Client: A phenylalanine on a strand lies at the heart of my site, on a DUF2004 domain-containing protein from Clostridia.

Target: MSFYARVFSMAEDYPSRFAICDELLEAGFEFSTFPGKFDEDFDEKDWKYLMLEYDPNHEPIRIERNVKGVDTIFEEEQEEFLEVLKELPYSKEQKKAIEIVKNMVQIYALDIDEDITEEGWDFLETLLDFIADATDGYVQIDEEGIYDKEGELLIEME

Starting minibinder: MSEEDLLRFNFSGEKGKEFIQKMKEKLEASLREAIAETGDEEFKRTLERVPYMDAQELLDAISRFKFKRRRQ

Co-folded model of the target and the binder:
């Protein structure tokens, strides 16, 4: 049983796997990665997957990076979010959310187990904030909605 | 590189293989449940392939499974 948190990235720039790890280490977290930090492919430039185990007794967070025009899941996710947003009541917030989803160029999809701990939530928030900052992005969380750049809920959606 | 540093990033080698195997077992269990509920033919074909997947194929399969499952 899992839910997703996402970053809708407006910029093409993106952090390396090392940059993500460095941010988490600077925040004081201990964790393991898959692929392993010393594996040959960890330093690949155009990475797609990174798994982060914040606690050996809990499921790791699985990060999937999907790029516009490269990964077909990007367009599929974009279309699905637009369909949901267009059915919401007409508002300035709804228009802004549609604009974000229409103009995004990357999606980071984080697959999160429901059994996540309080420390896991702190880890996840640090991770989302860093990716959003590094990619000029907006955070979306399943069952909550899309957040603005200040971290306040822009629009509620499932 | 210290032993401590290696432990902090320790899904290489034997732990990486164990981690892949755990992911395969979870995907197989999820596929069996979904097949029992829907009879989906694509999921049946995926289930047959899981034992033979490398890490990249497995992560792609998990991604596609979760994406399609949400629409069901």
């Amino acid at each position: 049983m899992s839910f997703y948190a996402r970053v809708f990235s407006m910029a093409e720039d993106y952090p390396s796997r090392f940059a993500i790890c460095d941010e988490l280490l600077e925040a004081g977290f201990e964790f393991s990665t898959f692929p392993g930090k010393f594996d040959e492919d960890f330093d690949e430039k155009d990475w797609k997957y990174l798994m982060l185990e914040y606690d050996p007794n809990h499921e790791p967070i699985r990060i999937e990076r999907n790029v516009k025009g490269v990964d077909t899941i990007f367009e599929e996710e974009q279309e699905e979010f637009l369909e949901v947003l267009k059915e919401l009541p007409y508002s300035k917030e709804q228009k802004k959310a549609i604009e974000i989803v229409k103009n995004m160029v990357q999606i980071y999809a984080l697959d999160i187990d429901e059994d996540i701990t309080e420390e896991g939530w702190d880890f996840l928030e640090t991770l989302l904030d860093f990716i959003a900052d590094a990619t000029d992005g907006y955070v979306q969380i399943d069952e909550e909605g899309i957040y603005d750049k200040e971290g306040e809920l822009l629009i509620e959606m499932e | 590189m210290s032993e401590e540093d290696l432990l902090r990033f320790n899904f290489s080698g034997e732990k990486g293989k164990e981690f892949i195997q755990k992911m395969k077992e979870k995907l197989e269990a999820s596929l069996r449940e979904a097949i029992a509920e829907t009879g989906d033919e694509e999921f049946k074909r995926t289930l047959e392939r899981v034992p033979y997947m490398d890490a990249q194929e497995l992560l792609d399969a998990i991604s596609r499974f979760k994406f399609k499952r949400r629409r069901q």

Consultant: That is the target's Phe34. Every structure and binding effect here is computed by a model, not measured. Mutated residues are always the binder's, and the partners they touch are the target's.

Client: Ala55, on helix 4, grazes Phe34. Characterise the outcome of A55K.

Consultant: Improved predicted binding, making this mutant the incumbent. Lys55 lies against Phe34 and forms a salt bridge with Asp41, so its hydrocarbon stem and charged tip probably both help.

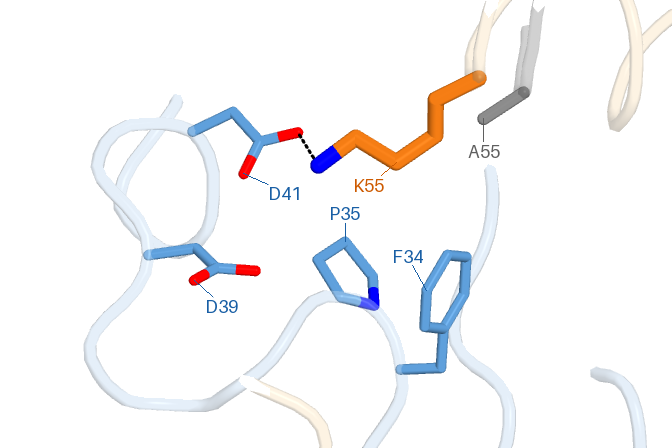
A55K beside target Phe34 and Asp41, with the old side chain gray, the new orange and target residues blue. Here and below, any dashes link polar atoms that lie close in one sampled model; some don't hold up in repeat predictions, and the text doesn't count them.

Client: Should I order N10D, F11Y and Q56M together? In the loop, Asn10's backbone bonds to Ser32, and Phe11 contacts Ser32 through Phe34 and Glu53. Gln56 brushes Tyr49.

Consultant: Predicted binding improves, and all three carry forward. Asp10 meets Phe38, Tyr11 hydrogen-bonds to Glu53, and Met56 rests on Tyr49. A hydroxyl suits a carboxylate, though no mutation earns sole credit.

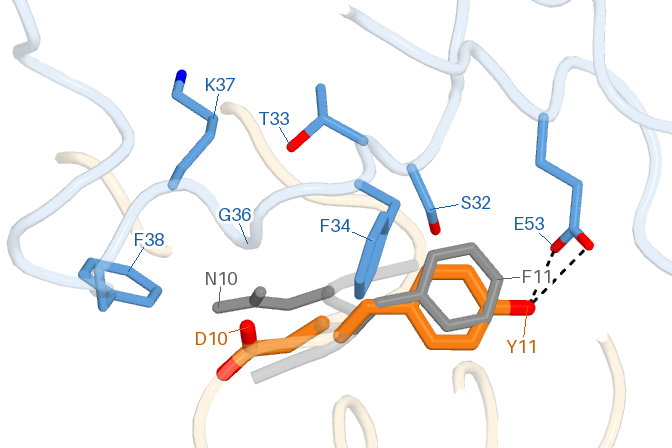
F11Y and N10D near target Ser32, Phe38 and Glu53.

Client: Is L7E, L59Y, R71N tighter or looser? Helix 1's Leu7 touches Phe38; on helix 4, Leu59 contacts Phe34 and Tyr49, and Arg71 pairs with Glu80.

Consultant: Far looser, as modelled. Glu7 leaves Phe38, Tyr59 also reaches Met51, and Asn71 trades the salt bridge for a hydrogen bond. Lost contacts or crowding could be responsible.

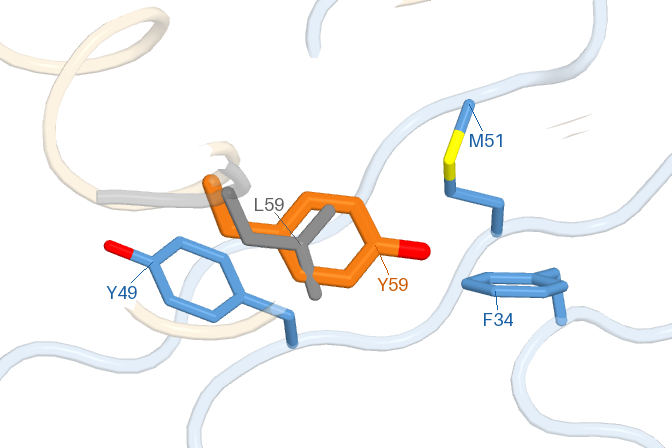
L59Y among target Phe34, Tyr49 and Met51.

Client: What's the likely effect of I20L, D60F and F67R? Helix 2's Ile20 touches Phe34, Asp60 hydrogen-bonds to Tyr49, and Phe67 covers Ile73, Glu76 and Glu77.

Consultant: Likely a large loss. No reliable pose emerges, so blaming the removed carboxylate or ring is conjecture.

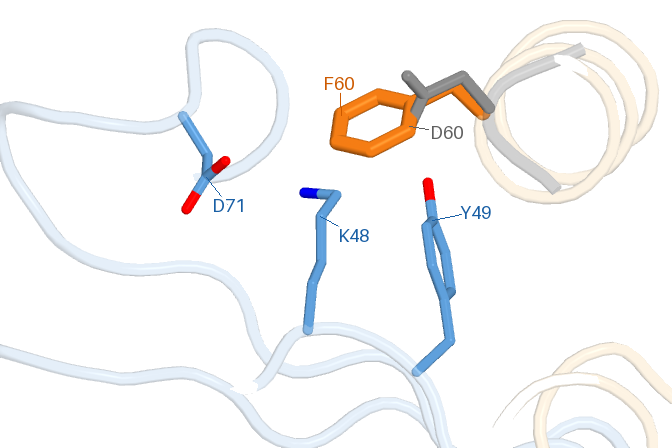
D60F laid onto the earlier pose, near target Lys48 and Tyr49.

Client: Is binding impaired by E4M, F67M and R71Y? Glu4 has no lasting partner, while Phe67 and Arg71 line the target's acidic helix.

Consultant: No, it's predicted to be preserved, and the incumbent stays. Met67 still covers Glu76 and Glu77, while Tyr71 hydrogen-bonds to Glu77 and leans on Glu80. These contacts may offset the lost ones.

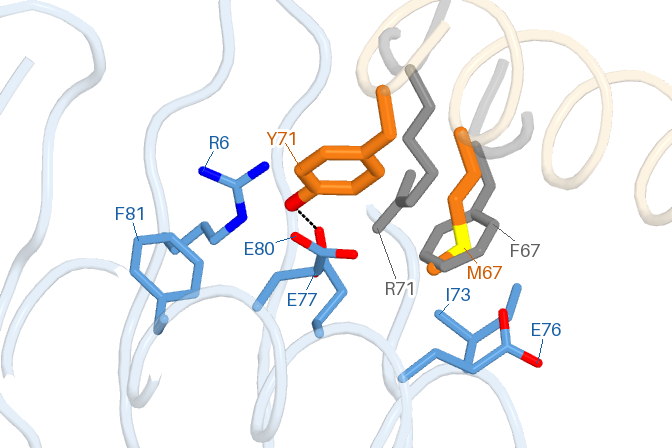
F67M and R71Y along target Glu76, Glu77 and Glu80.

Client: Would D10I, K66D and R70W disrupt binding? Asp10 touches Phe38, Lys66 pairs with Asp111, and Arg70 engages Tyr4 and Glu77.

Consultant: Yes, severely, in the prediction. The binder cannot be placed with confidence. Aspartate facing Asp111 would plausibly be repelled, but the other mutations may contribute.

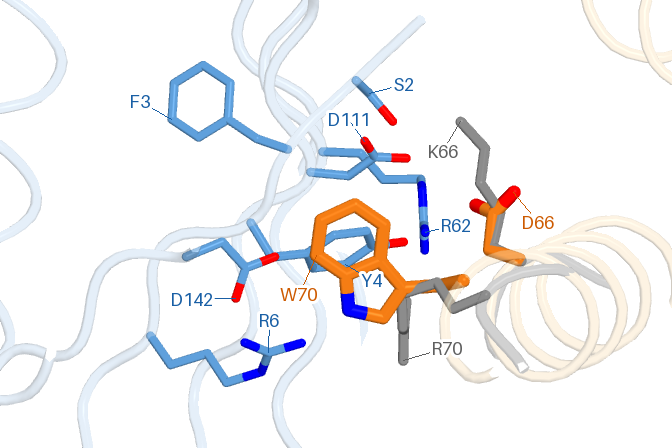
R70W and K66D laid onto the earlier pose, near target Tyr4 and Asp111.

Client: Characterise G16P, L59Y and K66Y. Gly16 skims Phe34, Leu59 spans Phe34 and Tyr49, and Lys66 holds Asp111.

Consultant: Greatly impaired predicted binding, without a trustworthy pose. Proline might disturb helix 2, while the tyrosines add bulk and remove a charge.

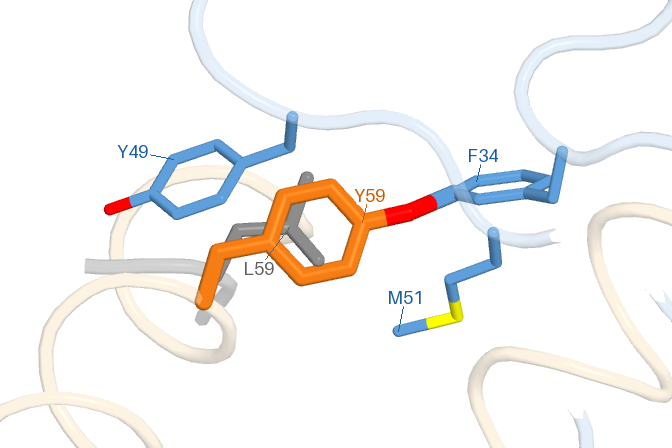
L59Y with target Phe34, Tyr49 and Met51.

Client: Before I order M23K, L59F, I62V, is it better or worse? Met23 touches Phe34 and Met51, Leu59 its aromatic partners, and Ile62 the target's Arg62.

Consultant: Much worse; predicted binding drops. Lys23 pairs with Glu59 but leaves Phe34, Phe59 adds Met51, and Val62 keeps Arg62. New contacts may not repay placing charge and bulk in a hydrophobic cluster.

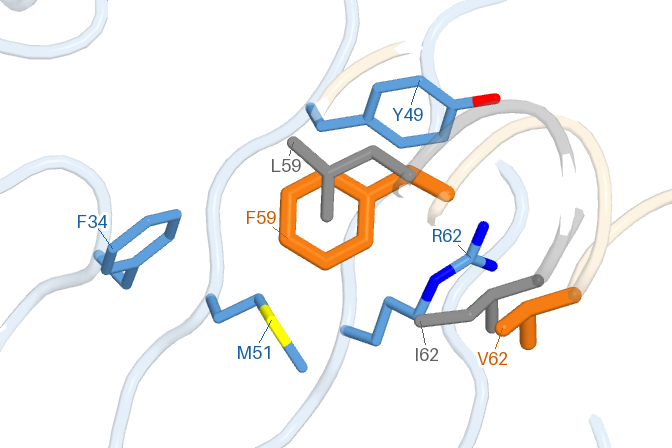
L59F and I62V near target Phe34, Tyr49 and Arg62.

Client: Is S12V, K66N, R71D tighter or looser? Ser12 hydrogen-bonds to Phe38's backbone, while Lys66 and Arg71 pair with Asp111 and Glu80.

Consultant: Far looser, by prediction. Val12 lacks the bonding hydroxyl, Asn66 hardly reaches Asp111, and Asp71 faces the like charge of Glu80. Losing charge complementarity probably matters.

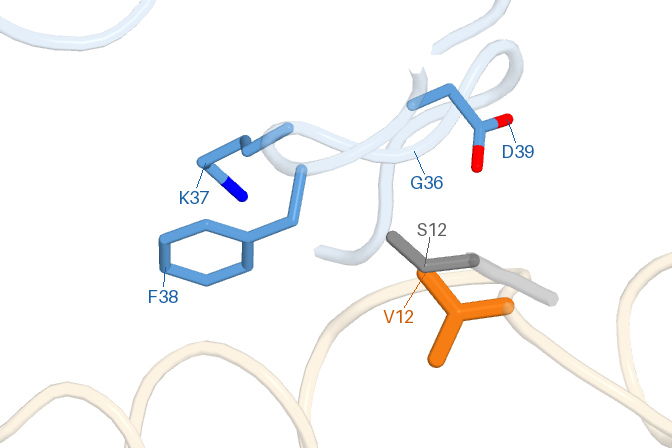
S12V beside target Gly36, Phe38 and Asp39.

Client: What should I expect from L7Y, S12F and L59W? Leu7 and Ser12 both touch Phe38, and Leu59 sits on Phe34 and Tyr49.

Consultant: Likely a loss in binding. Tyr7 disengages and Phe12 only brushes Asp39. Trp59 reaches Met51 while the binder's Met23 loses Phe34 and Met51, suggesting that the large ring displaces it.

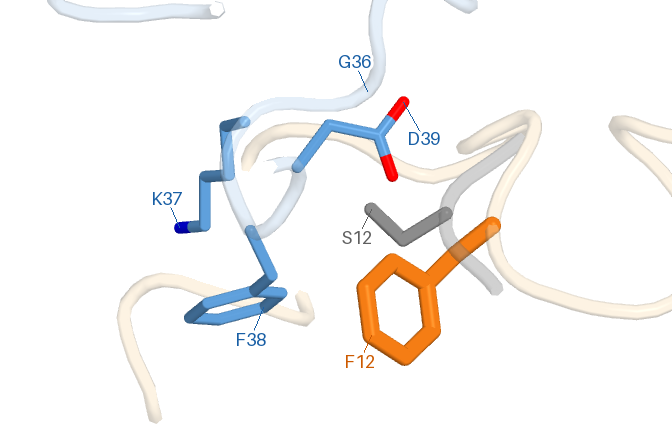
S12F beside target Gly36, Phe38 and Asp39.

Client: Is binding impaired by I20V alone, where Ile20 contacts Phe34?

Consultant: No, modelled binding is preserved, and the incumbent stays. Val20 still reaches Phe34, so the extra carbon seems dispensable.

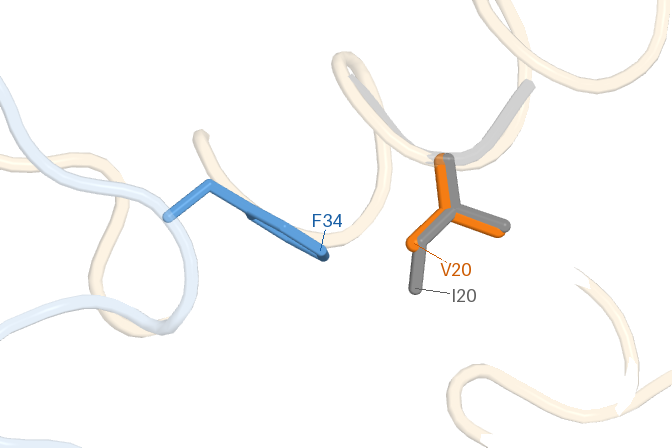
I20V next to target Phe34.

Client: Would R8E, L59F and S63D disrupt binding? Arg8 grazes Glu30, Leu59 meets Phe34 and Tyr49, and Ser63 touches Tyr49 and hydrogen-bonds to Glu64.

Consultant: Yes, severe disruption is predicted, with no dependable pose. Asp63 might repel Glu64, and Phe59 might crowd its neighbours.

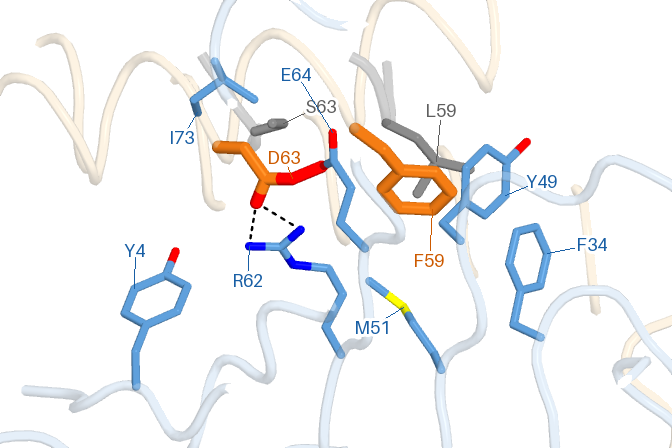
L59F and S63D near target Phe34, Tyr49 and Glu64.

Client: Characterise L6T, K55E and R70Y. Leu6 touches Leu25, Lys55 pairs with Asp41, and Arg70 engages Tyr4 and Glu77.

Consultant: Impaired binding, as computed. Thr6 meets Lys37 and Tyr70 finds no stable partner. Glu55 keeps Phe34 but probably repels Asp41, consistent with lysine's earlier benefit.

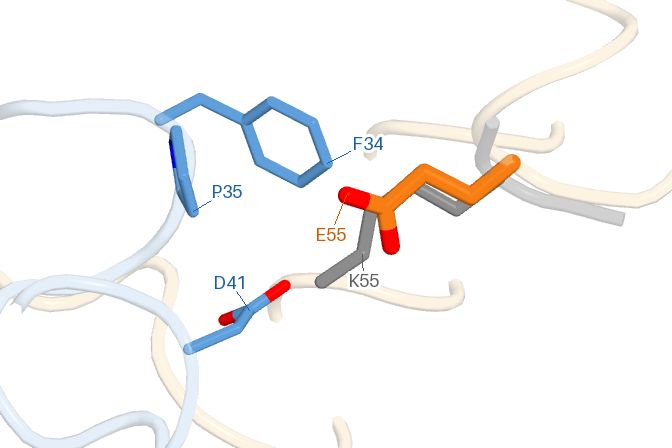
K55E beside target Phe34 and Asp41.

Client: Would L6G, K55A, F67H be a better or worse order? Leu6 touches Leu25, Lys55 holds Phe34 and Asp41, and Phe67 covers Ile73, Glu76 and Glu77.

Consultant: Worse; expected binding drops. Gly6 makes a backbone bond with Phe31, His67 bonds to Glu76 but leaves Ile73, and Ala55 loses Asp41. Undoing A55K probably explains part of it.

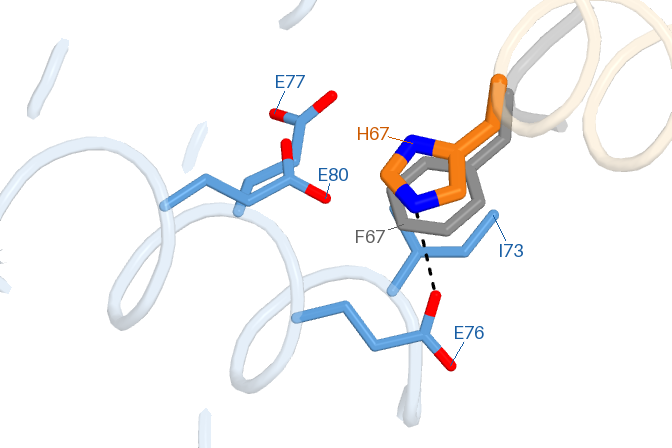
F67H near target Ile73, Glu76 and Glu77.

Client: Is F9L, M56R, R70Q tighter or looser? Phe9 touches Ser32 and Pro56, Met56 rests on Tyr49, and Arg70 engages Tyr4 and Glu77 near the target's Arg6.

Consultant: Tighter, by prediction, and it becomes the incumbent. Leu9 makes only glancing contact, Arg56 lies along Lys48 and Tyr49, and Gln70 keeps Tyr4 while hydrogen-bonding to Asp142. Relieving repulsion from Arg6 may help, but the contributions cannot be separated.

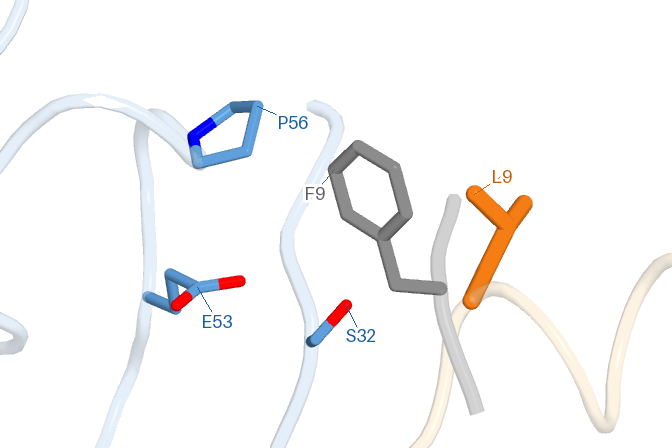
F9L near target Ser32, Glu53 and Pro56.

Client: What's the likely effect of L59I alone? Leu59 still contacts Phe34 and Tyr49.

Consultant: Likely a loss. Ile59 keeps Tyr49 but leaves Phe34, and the binder's Arg56, Asp60 and Ser63 lose contacts with Tyr49. As mutants with aromatics here also fare worse, leucine's shape seems to matter beyond hydrophobicity.

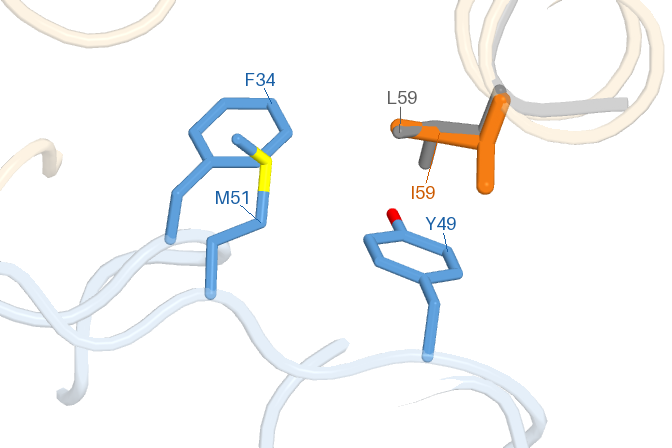
L59I among target Phe34, Tyr49 and Met51.

Client: Is binding impaired by L7E, I62Y and R71I? Leu7 touches Phe38, Ile62 meets Arg62, and Arg71 pairs with Glu80.

Consultant: Yes, in the model. Glu7 scarcely reaches Phe38, Tyr62 keeps Arg62, and Ile71 touches Glu80 without a salt bridge. Weaker packing and lost charge pairing are plausible causes.

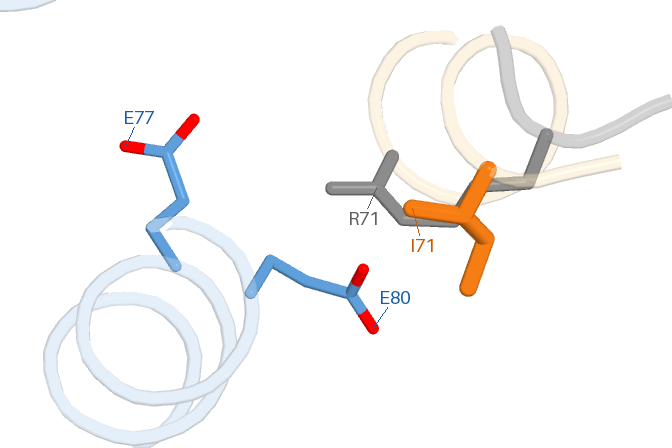
R71I beside target Glu77 and Glu80.

Client: Would K66W disrupt binding? Lys66 lies against Asp111 in a salt bridge.

Consultant: Yes, predicted binding falls sharply. The binder adopts a different pose, with Trp66 on Phe34 and bonded to Thr33's backbone. Every mutant replacing Lys66 fares far worse, suggesting that its charge anchors helix 4.

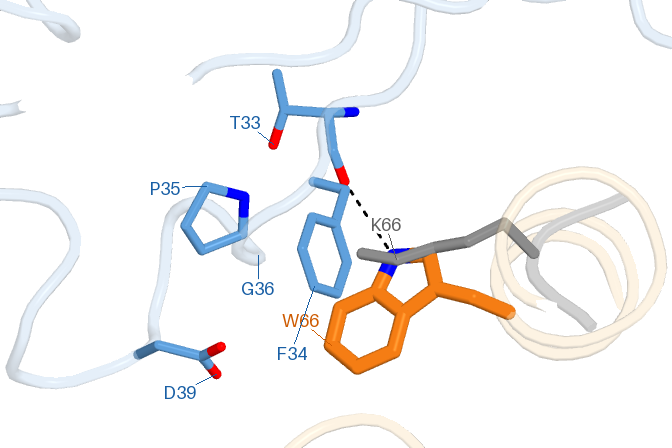
K66W near target Thr33 and Phe34, with the old binder laid onto the new pose.

Client: Which design is best overall?

Consultant: The one carrying F9L, N10D, F11Y, A55K, Q56R and R70Q. It is predicted to bind far better than the start, with a confidently modelled interface.

Final sequence: MSEEDLLRLDYSGEKGKEFIQKMKEKLEASLREAIAETGDEEFKRTLERVPYMDKRELLDAISRFKFKRQRQ

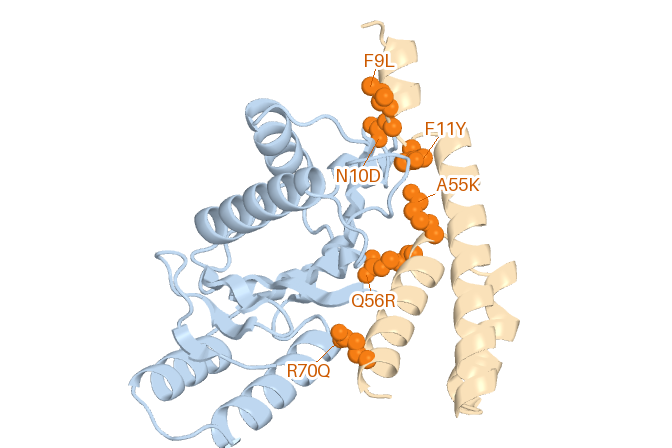
The final complex, with the target pale blue, the binder pale orange and side chains that differ from the start as orange spheres.

Client: What does this target want from a binder?

Consultant: The predictions favor a hydrophobic cluster around the target's Phe34, built from the binder's Phe19, Met23, isoleucine or valine at 20, and specifically leucine at 59. Around it, they favor lysines at 55 and 66, facing the target's Asp41 and Asp111. Single mutations support the choices at 20, 55, 59 and 66.

Evidence elsewhere comes from combinations. It favors the binder's Asp10, Tyr11 and small Ser12 for hydrogen bonding along the target's strand and loop, Leu7 against Phe38, Arg56, Asp60 and Ser63 around Tyr49, and neutral Gln70 by Tyr4. The binder's Phe67 and Arg71 suit the acidic helix, though methionine and tyrosine together appear tolerated.

The predictions argue against acids at binder positions 55, 63, 66 and 71, which face target carboxylates, against larger hydrophobic residues at 12, and against aromatic rings or isoleucine at 59.